# Substitutions in a minibinder against serine O-acetyltransferase

The target is serine O-acetyltransferase from Bacteroides reticulotermitis.

Target sequence: MDKKKGPGLYIGHGWGTVVNASSIGKNCIIYQNVTIGSRNLKEPIIGDNVVITAHAILLGDIKIGNGSKIGPGAVVVKDVPGNAVVVSPSPIIIKQDNEKVNIVLS

Starting binder sequence: SRRAALYERFLAAVREHAAEYGEVEQVGPYEAQLSFEDDDGVEYQMTFTLEEDGEITSNAAADADEPNEEIEALFRDLLRRLREWRAAQ

Backbone model:
Amino acid sequence: MDKKKGPGLYIGHGWGTVVNASSIGKNCIIYQNVTIGSRNLKEPIIGDNVVITAHAILLGDIKIGNGSKIGPGAVVVKDVPGNAVVVSPSPIIIKQDNEKVNIVLS
Amino acid sequence: SRRAALYERFLAAVREHAAEYGEVEQVGPYEAQLSFEDDDGVEYQMTFTLEEDGEITSNAAADADEPNEEIEALFRDLLRRLREWRAAQ
């Protein structure tokens, strides 16, 4: 009953993925714990051949261009052009043993 | 319509081409879904749609934290094979 989340997408319970998009194109792949949702009463438009990897968050009045890949855990609130690869920034250790440091975890 | 005339053969073709991977279920008027688990128990689904113009498209989802390039290639190959079947109709 609650499996249909968009065109050709029947996501099972427990996968943690929420799909609330204005439209989703063809030949897409969506991984677990993805949120595609509204922001300011506007919903994303997802193009064709888009891969959205686990834990990504896509919100609001944005367009994800054809052929793009959204990297794991990326938070996307702006348009992504076609054939782009989006990644989230690497975590940074900014304090260790009560001292300031700058260590990128990549 | 052309889509309606093709549908029974389309569903049979999806079942035939996907049988080695998992179970195929009709999930909508012109939609057939392949569901399976990989060797690590990760669940995948791929839904094939017979579009109004007779084109075959798909969308997929996975209950996985990490992308699996082997499974993604499998999805691309399966769609390609179904499109080749469609072109021969």

All structures and binding changes described here are a computational model's predictions, not measurements.

## 1. p.Val14Ile and p.His17Phe

The binder's Val14 and His17 lie in its first helix, and neither keeps a steady contact with the target. With both substitutions, computed binding is essentially unchanged. The new side chains also stay clear of the target, which probably explains the lack of effect. The starting design remains the best design so far.

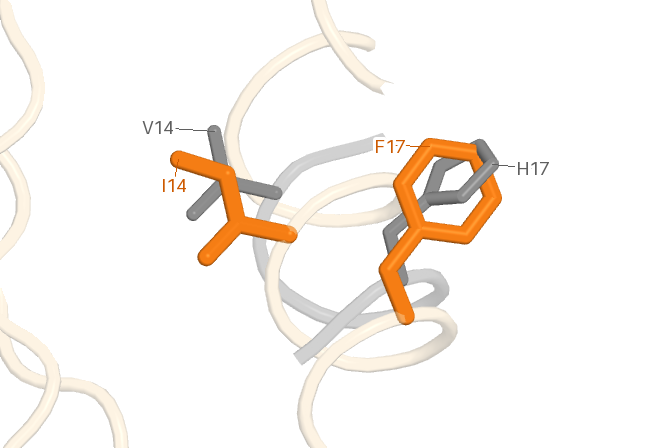
Close-up of p.Val14Ile and p.His17Phe, with old side chains gray and new ones orange; target residues, blue in these close-ups, are too distant to appear here. In every panel, a dashed line is a polar contact in that particular model; the text counts only contacts that most of the models share.

## 2. p.Ala60Met and p.Asp63Asn

Ala60, in the binder's fourth strand, makes backbone hydrogen bonds with target Cys28 and Ile30 and touches target Ile29. Asp63, in the following loop, rests against target Trp15 and hydrogen-bonds to it.

Computed binding goes up, making this the best design so far. Met60 keeps the alanine's contacts, Asn63 touches the tryptophan without the hydrogen bond, and binder Phe75 now reaches target Ile29. Methionine may cover that greasy isoleucine more fully, but either substitution could be responsible. Both are carried forward.

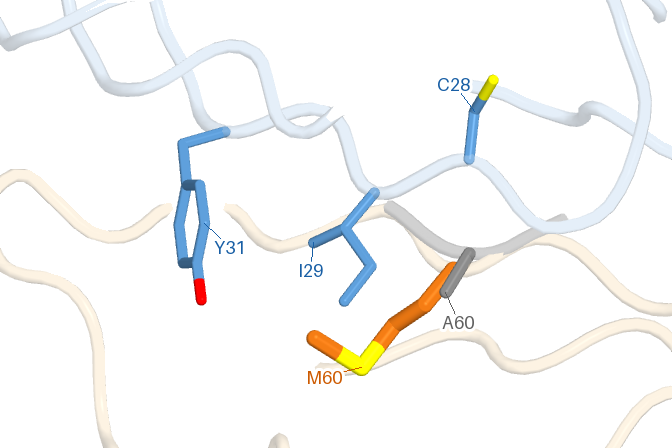
p.Ala60Met beside target Cys28, Ile29 and Tyr31.

## 3. p.Glu51Lys and p.Glu72Asp

Binder Glu51, in the third strand, only grazes target Lys26. Glu72, in the binder's second helix, lies against target Ile29 and hydrogen-bonds to target Tyr31.

The pair brings computed binding down and is dropped. Lys51 has no steady contact, while Asp72 keeps the isoleucine contact but loses the hydrogen bond. Aspartate may be too short to reach the tyrosine, though a positive charge near the target's lysine could also contribute.

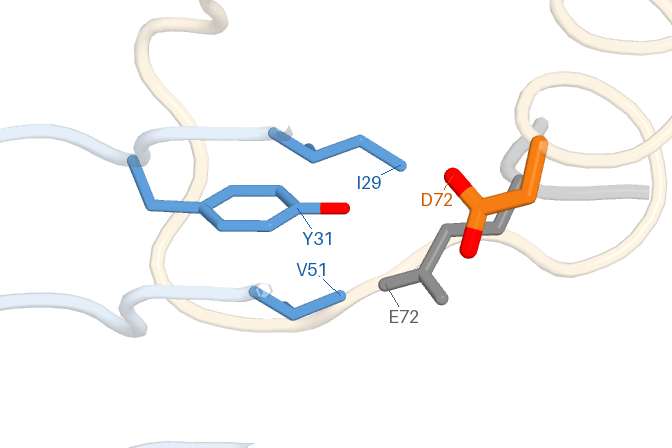
p.Glu72Asp with target Ile29, Tyr31 and Val51.

## 4. p.Arg76Thr

From the binder's second helix, Arg76 hydrogen-bonds to the backbone of target Asn27. Computed binding goes down sharply with threonine, and the arginine stays. The model cannot place this design reliably, so its contacts are unknown. A plausible reason is that short threonine cannot span the gap between helix and target.

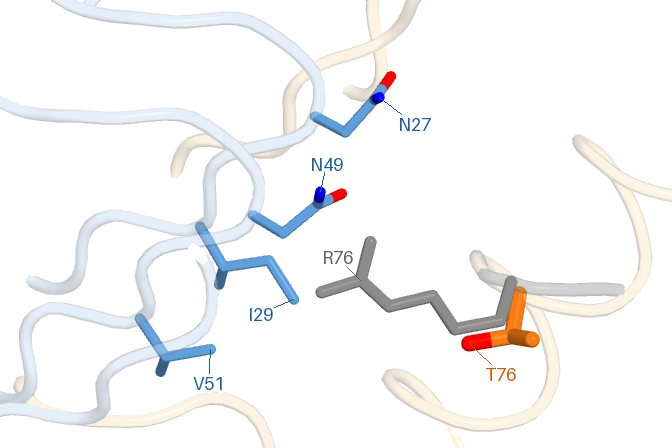
p.Arg76Thr laid onto the earlier design's pose, near target Asn27, Ile29, Asn49 and Val51.

## 5. p.Thr47Ala and p.Ala61Met

Thr47, in the binder's third strand, touches target Gly8 and Tyr10. Ala61, in its fourth, touches target Trp15.

Computed binding holds about level, and neither substitution is kept. Binder Ala47 retains only the glycine contact, and binder Glu31 loses its hydrogen bond to target Tyr10, while Met61 extends to target Thr17. Gains and losses may cancel, or both may matter little.

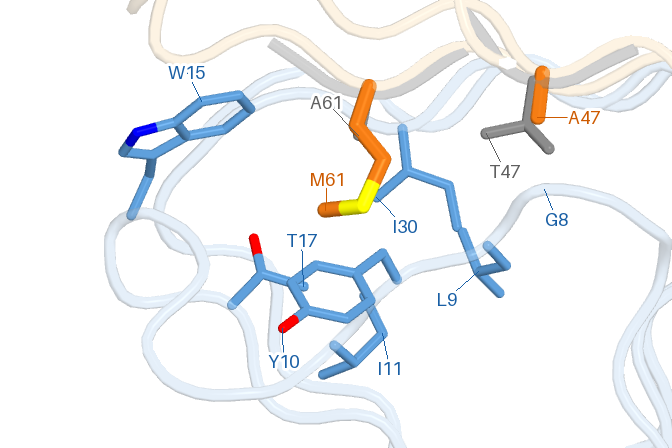
p.Ala61Met and p.Thr47Ala among target Gly8, Tyr10, Trp15 and Thr17.

## 6. p.Pro67Ala and p.Glu72Gln

The binder's loop residue Pro67 sits against target Tyr31 and Thr53. Binder Glu72 touches target Ile29 and hydrogen-bonds to that same tyrosine.

Here computed binding goes down, so both are set aside. Ala67 and Gln72 merely brush the tyrosine. As in design 3, replacing the glutamate costs the hydrogen bond, and since glutamine is as long, charge may matter too. Losing proline's rigid ring could equally explain the decline.

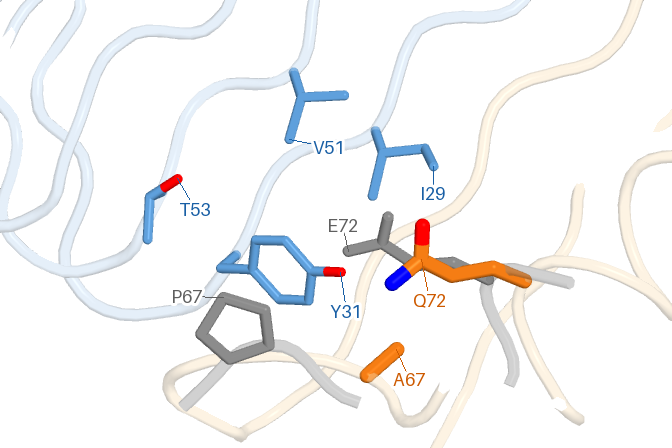
p.Glu72Gln and p.Pro67Ala near target Ile29, Tyr31 and Thr53.

## 7. p.Ala62Phe

Ala62, in the binder's fourth strand, pairs its backbone with target Ile30 and Gln32 and touches target Tyr31.

Phenylalanine sends computed binding down and is not kept. It preserves the backbone bonds and adds contact with target Ile29, but binder Pro67 loses its contact with target Tyr31. The large ring probably crowds a space that neighboring binder residues already fill.

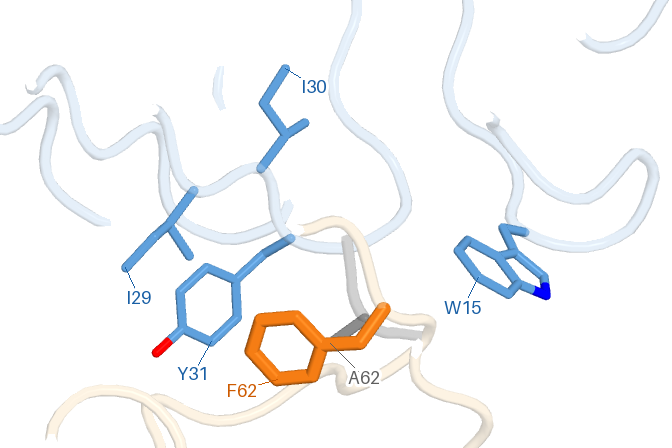
p.Ala62Phe beside target Ile29, Ile30 and Tyr31.

## 8. p.Asn59Leu and p.Met60Val

Binder Asn59, in the fourth strand, hydrogen-bonds to the backbone of target Pro7, Asn27 and Cys28 and also touches target Gly8 and Leu9. Next to it, binder Met60 pairs with the target's backbone and covers target Ile29.

Computed binding goes down, and the best design so far stands. Leu59 trades the hydrogen bonds for nonpolar contact with target Leu9, Cys28 and Ile30, while Val60 keeps methionine's partners. The cost could come from the lost bonds or from valine's short, branched shape; this design cannot separate them.

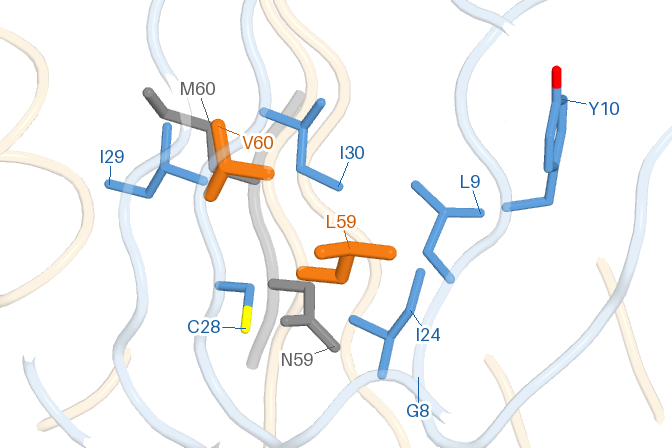
p.Asn59Leu and p.Met60Val against target Leu9, Cys28, Ile29 and Ile30.

## 9. p.Glu51Trp

Binder Glu51 has only its faint contact with target Lys26. Tryptophan leaves computed binding about where it was and is not carried forward. Its ring does reach target Pro7, but a new contact at what seems to be the rim of the site need not add much.

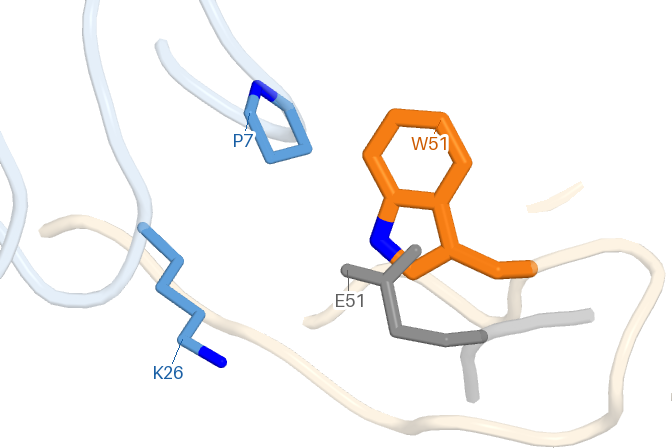
p.Glu51Trp near target Pro7 and Lys26.

## 10. p.Thr57Gln and p.Arg76Thr

Thr57, in the binder's fourth strand, leans on target Lys26, and binder Arg76 hydrogen-bonds to the backbone of target Asn27.

Together these substitutions take computed binding down, and neither is kept. Gln57 still touches the lysine, whereas Thr76 has no steady contact. Design 4 makes the missing arginine the likelier cause, although the contacts do not explain why the drop is smaller here.

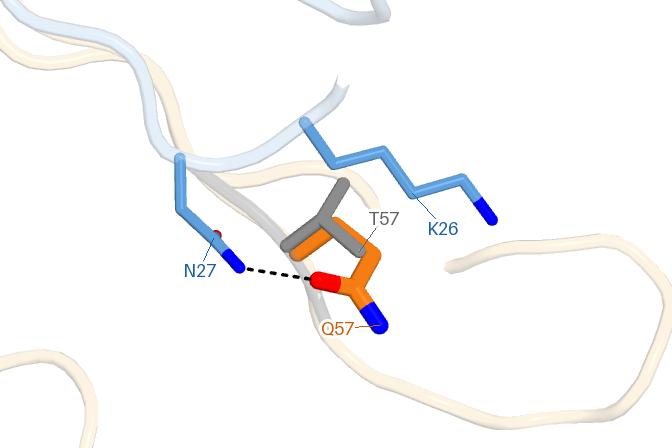
p.Thr57Gln beside target Lys26 and Asn27.

## 11. p.Ser58Asn

Ser58, in the binder's fourth strand, hydrogen-bonds through its backbone to target Asn27. With asparagine, computed binding goes down, so serine stays. The binder adopts a different pose, in which Asn58 bonds to the backbone of target Gly8 instead. The larger side chain may not fit the original strand pairing.

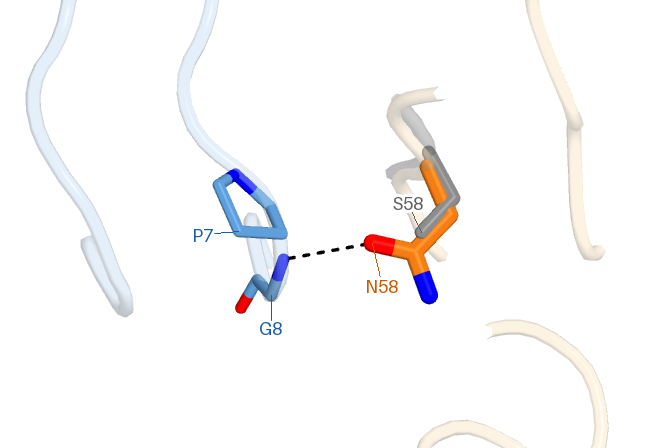
p.Ser58Asn near target Pro7 and Gly8, with the old binder laid onto the new pose.

## 12. p.Glu43Lys and p.Asn59Leu

Glu43, in the binder's third strand, touches and hydrogen-bonds to target Trp15. Binder Asn59 makes its hydrogen bonds to the backbone of target Pro7, Asn27 and Cys28.

This time computed binding goes up, and both substitutions enter the best design so far. Lys43 lies against the tryptophan without a hydrogen bond, Leu59 meets target Cys28 and Ile30, and binder Ala61 gains contact with target Ile11. Lysine's long, positively tipped chain can suit an aromatic ring, and leucine suits nonpolar neighbors.

Leucine also appears in design 8, so the difference presumably lies in its partners: Val60 may hurt there, Lys43 may help here, or both.

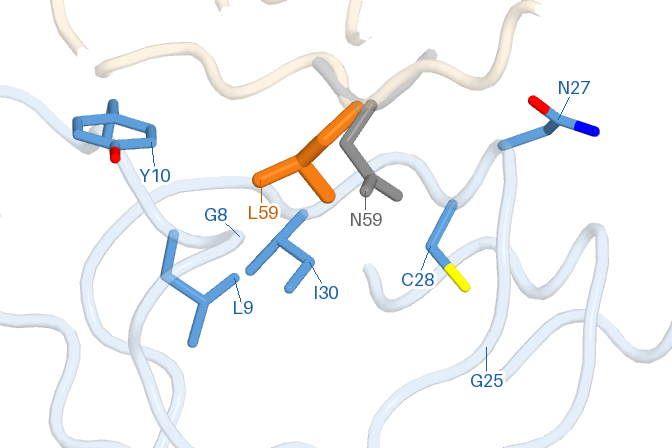
p.Asn59Leu among target Leu9, Asn27, Cys28 and Ile30.

## 13. p.Val27Lys and p.Met60Arg

Val27, in the binder's first strand, touches target Tyr10. Binder Met60 covers target Ile29 while pairing with the backbone on either side.

Computed binding goes down steeply, and both are discarded. Lys27 hardly reaches the tyrosine. Arg60 keeps methionine's contacts, but binder Leu59 loses touch with target Ile30. Each substitution puts a charge where a nonpolar side chain meets the target, so either could be costly.

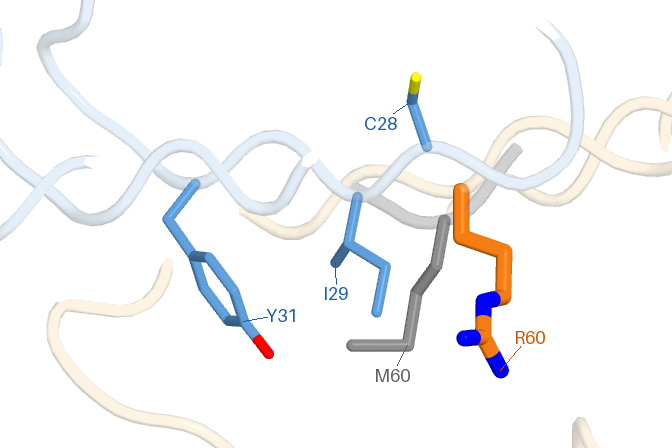
p.Met60Arg beside target Cys28, Ile29 and Tyr31.

## 14. p.Ala62Phe and p.Phe75Asn

Binder Ala62 pairs with the target's backbone and touches target Tyr31, while Phe75, in the binder's second helix, rests on target Ile29.

The result is a large fall in computed binding, with no trustworthy pose, and neither is kept. Phe62 is already unfavorable alone in design 7. Small, polar Asn75 may add to the damage by uncovering the isoleucine or loosening the binder's own core.

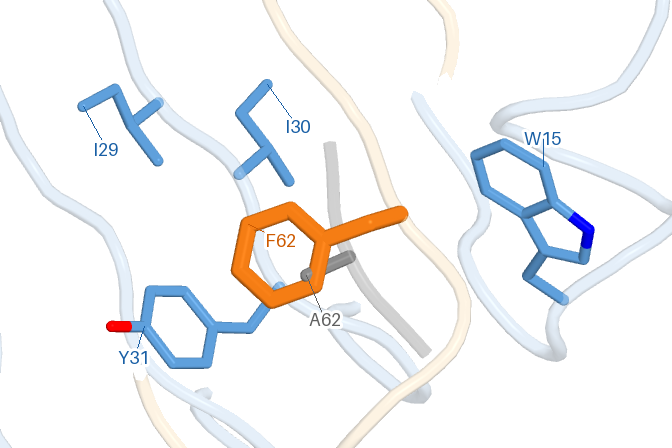
p.Ala62Phe with target Trp15, Ile29, Ile30 and Tyr31.

## 15. p.Gln45Phe and p.Glu66Lys

Gln45, in the binder's third strand, hydrogen-bonds to the backbone of target Gly12 and touches target Trp15. The binder's loop residue Glu66 just skims target Tyr31.

Computed binding goes far down, leaving the best design so far in place. Phe45 touches the tryptophan but cannot make the hydrogen bond, and binder Glu31 and Gln33 lose their contacts with target Tyr10. Lys66 remains marginal, which points toward position 45, though the charge reversal cannot be excluded.

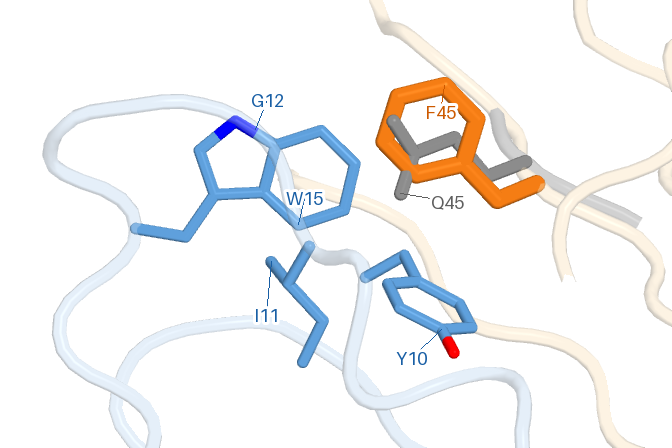
p.Gln45Phe near target Tyr10, Gly12 and Trp15.

## 16. p.Lys43Val

Binder Lys43 lies against target Trp15. Replacing it with valine moves computed binding down, so lysine is retained. Val43 still touches the tryptophan, and the contacts alone do not explain the loss. Lysine's reach or charge may suit the ring better.

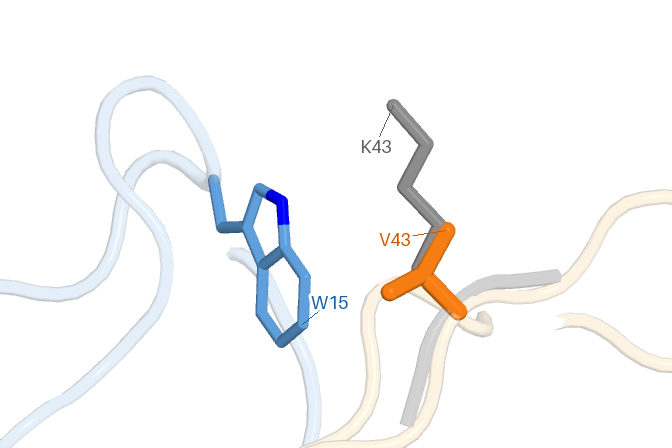
p.Lys43Val beside target Trp15.

## 17. p.Leu79Phe

Leu79, in the binder's second helix, touches target Asn27. Computed binding goes up with phenylalanine, which joins the best design so far. Phe79 spans both Lys26 and Asn27 of the target, and binder Arg76 gains hydrogen bonds to that asparagine's backbone and side chain. The broader ring probably covers this loop better and may help position the arginine.

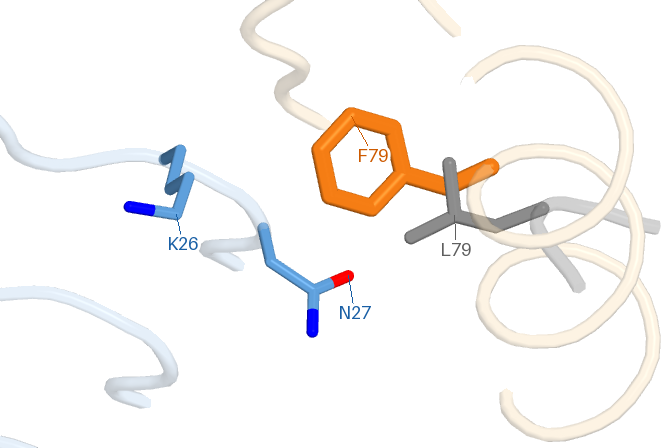
p.Leu79Phe against target Lys26 and Asn27.

## 18. p.Gln33Arg and p.Gln45Ser

Gln33, in the binder's second strand, hydrogen-bonds to the backbone of target Tyr10. Binder Gln45 does likewise with target Gly12 and touches target Trp15.

With these substitutions computed binding goes down, and both glutamines stay. Arg33 touches the tyrosine and Ser45 the tryptophan, but neither makes the former hydrogen bond. Glutamine's length and amide group seem suited to reaching this backbone, though the two effects are not separated.

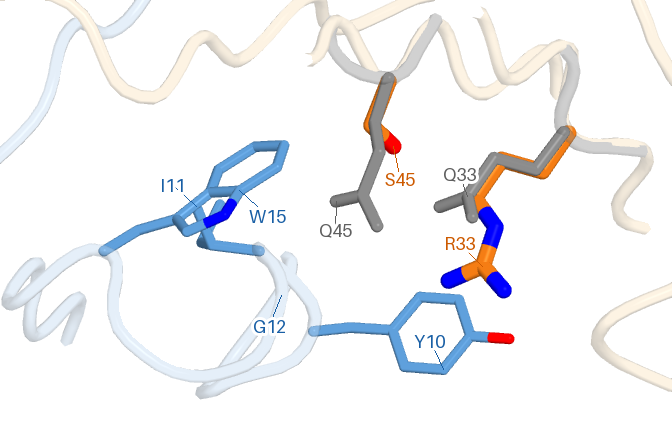
p.Gln45Ser and p.Gln33Arg near target Tyr10, Gly12 and Trp15.

## What this target wants from a binder

Design 17 is the best overall, carrying p.Glu43Lys, p.Asn59Leu, p.Ala60Met, p.Asp63Asn and p.Leu79Phe. Its computed binding is far above the starting design's, and its interface is predicted with confidence.

Final binder sequence: SRRAALYERFLAAVREHAAEYGEVEQVGPYEAQLSFEDDDGVKYQMTFTLEEDGEITSLMAANADEPNEEIEALFRDLFRRLREWRAAQ

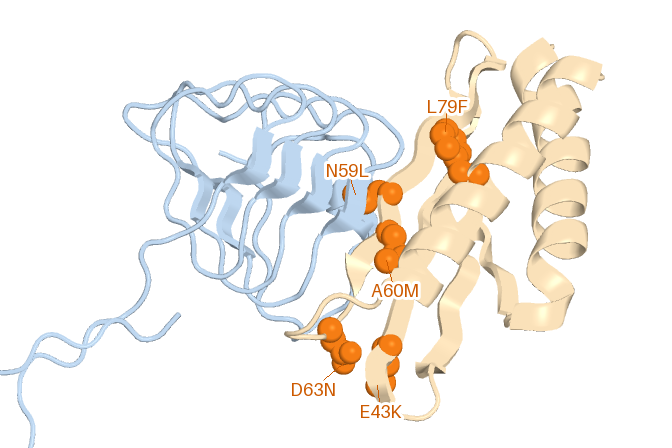
The whole final complex, target pale blue and binder pale orange, with side chains that differ from the start as orange spheres.

The predictions favor a binder strand that pairs, through positions 58, 60 and 62, with the target's backbone from Asn27 to Gln32. Along it they favor small side chains at 58 and 62, and nonpolar Leu59 and Met60 against target Cys28, Ile29 and Ile30, although those two are only introduced alongside other substitutions.

On one flank, the favored binder helix offers acidic Glu72 to target Tyr31, aromatic Phe75 to target Ile29, long, hydrogen-bonding Arg76 to target Asn27 and broad Phe79 to target Lys26 and Asn27. The preceding binder loop sets Pro67 against target Tyr31 and bonds to target Gln32 and His55 through Asp65. On the other flank, the predictions favor binder Lys43 and Asn63 at target Trp15, Val27 at target Tyr10, and Gln33 and Gln45 reaching the target's backbone.

Single substitutions argue against larger side chains at binder positions 58 and 62 and shorter ones at 43 and 76. Paired substitutions caution, less firmly, against charge at binder positions 27 and 60, a polar residue at 75, and replacing Gln33, Gln45, Pro67 or Glu72. The changes tried in the binder's first helix, and tryptophan at its position 51, bring no predicted benefit.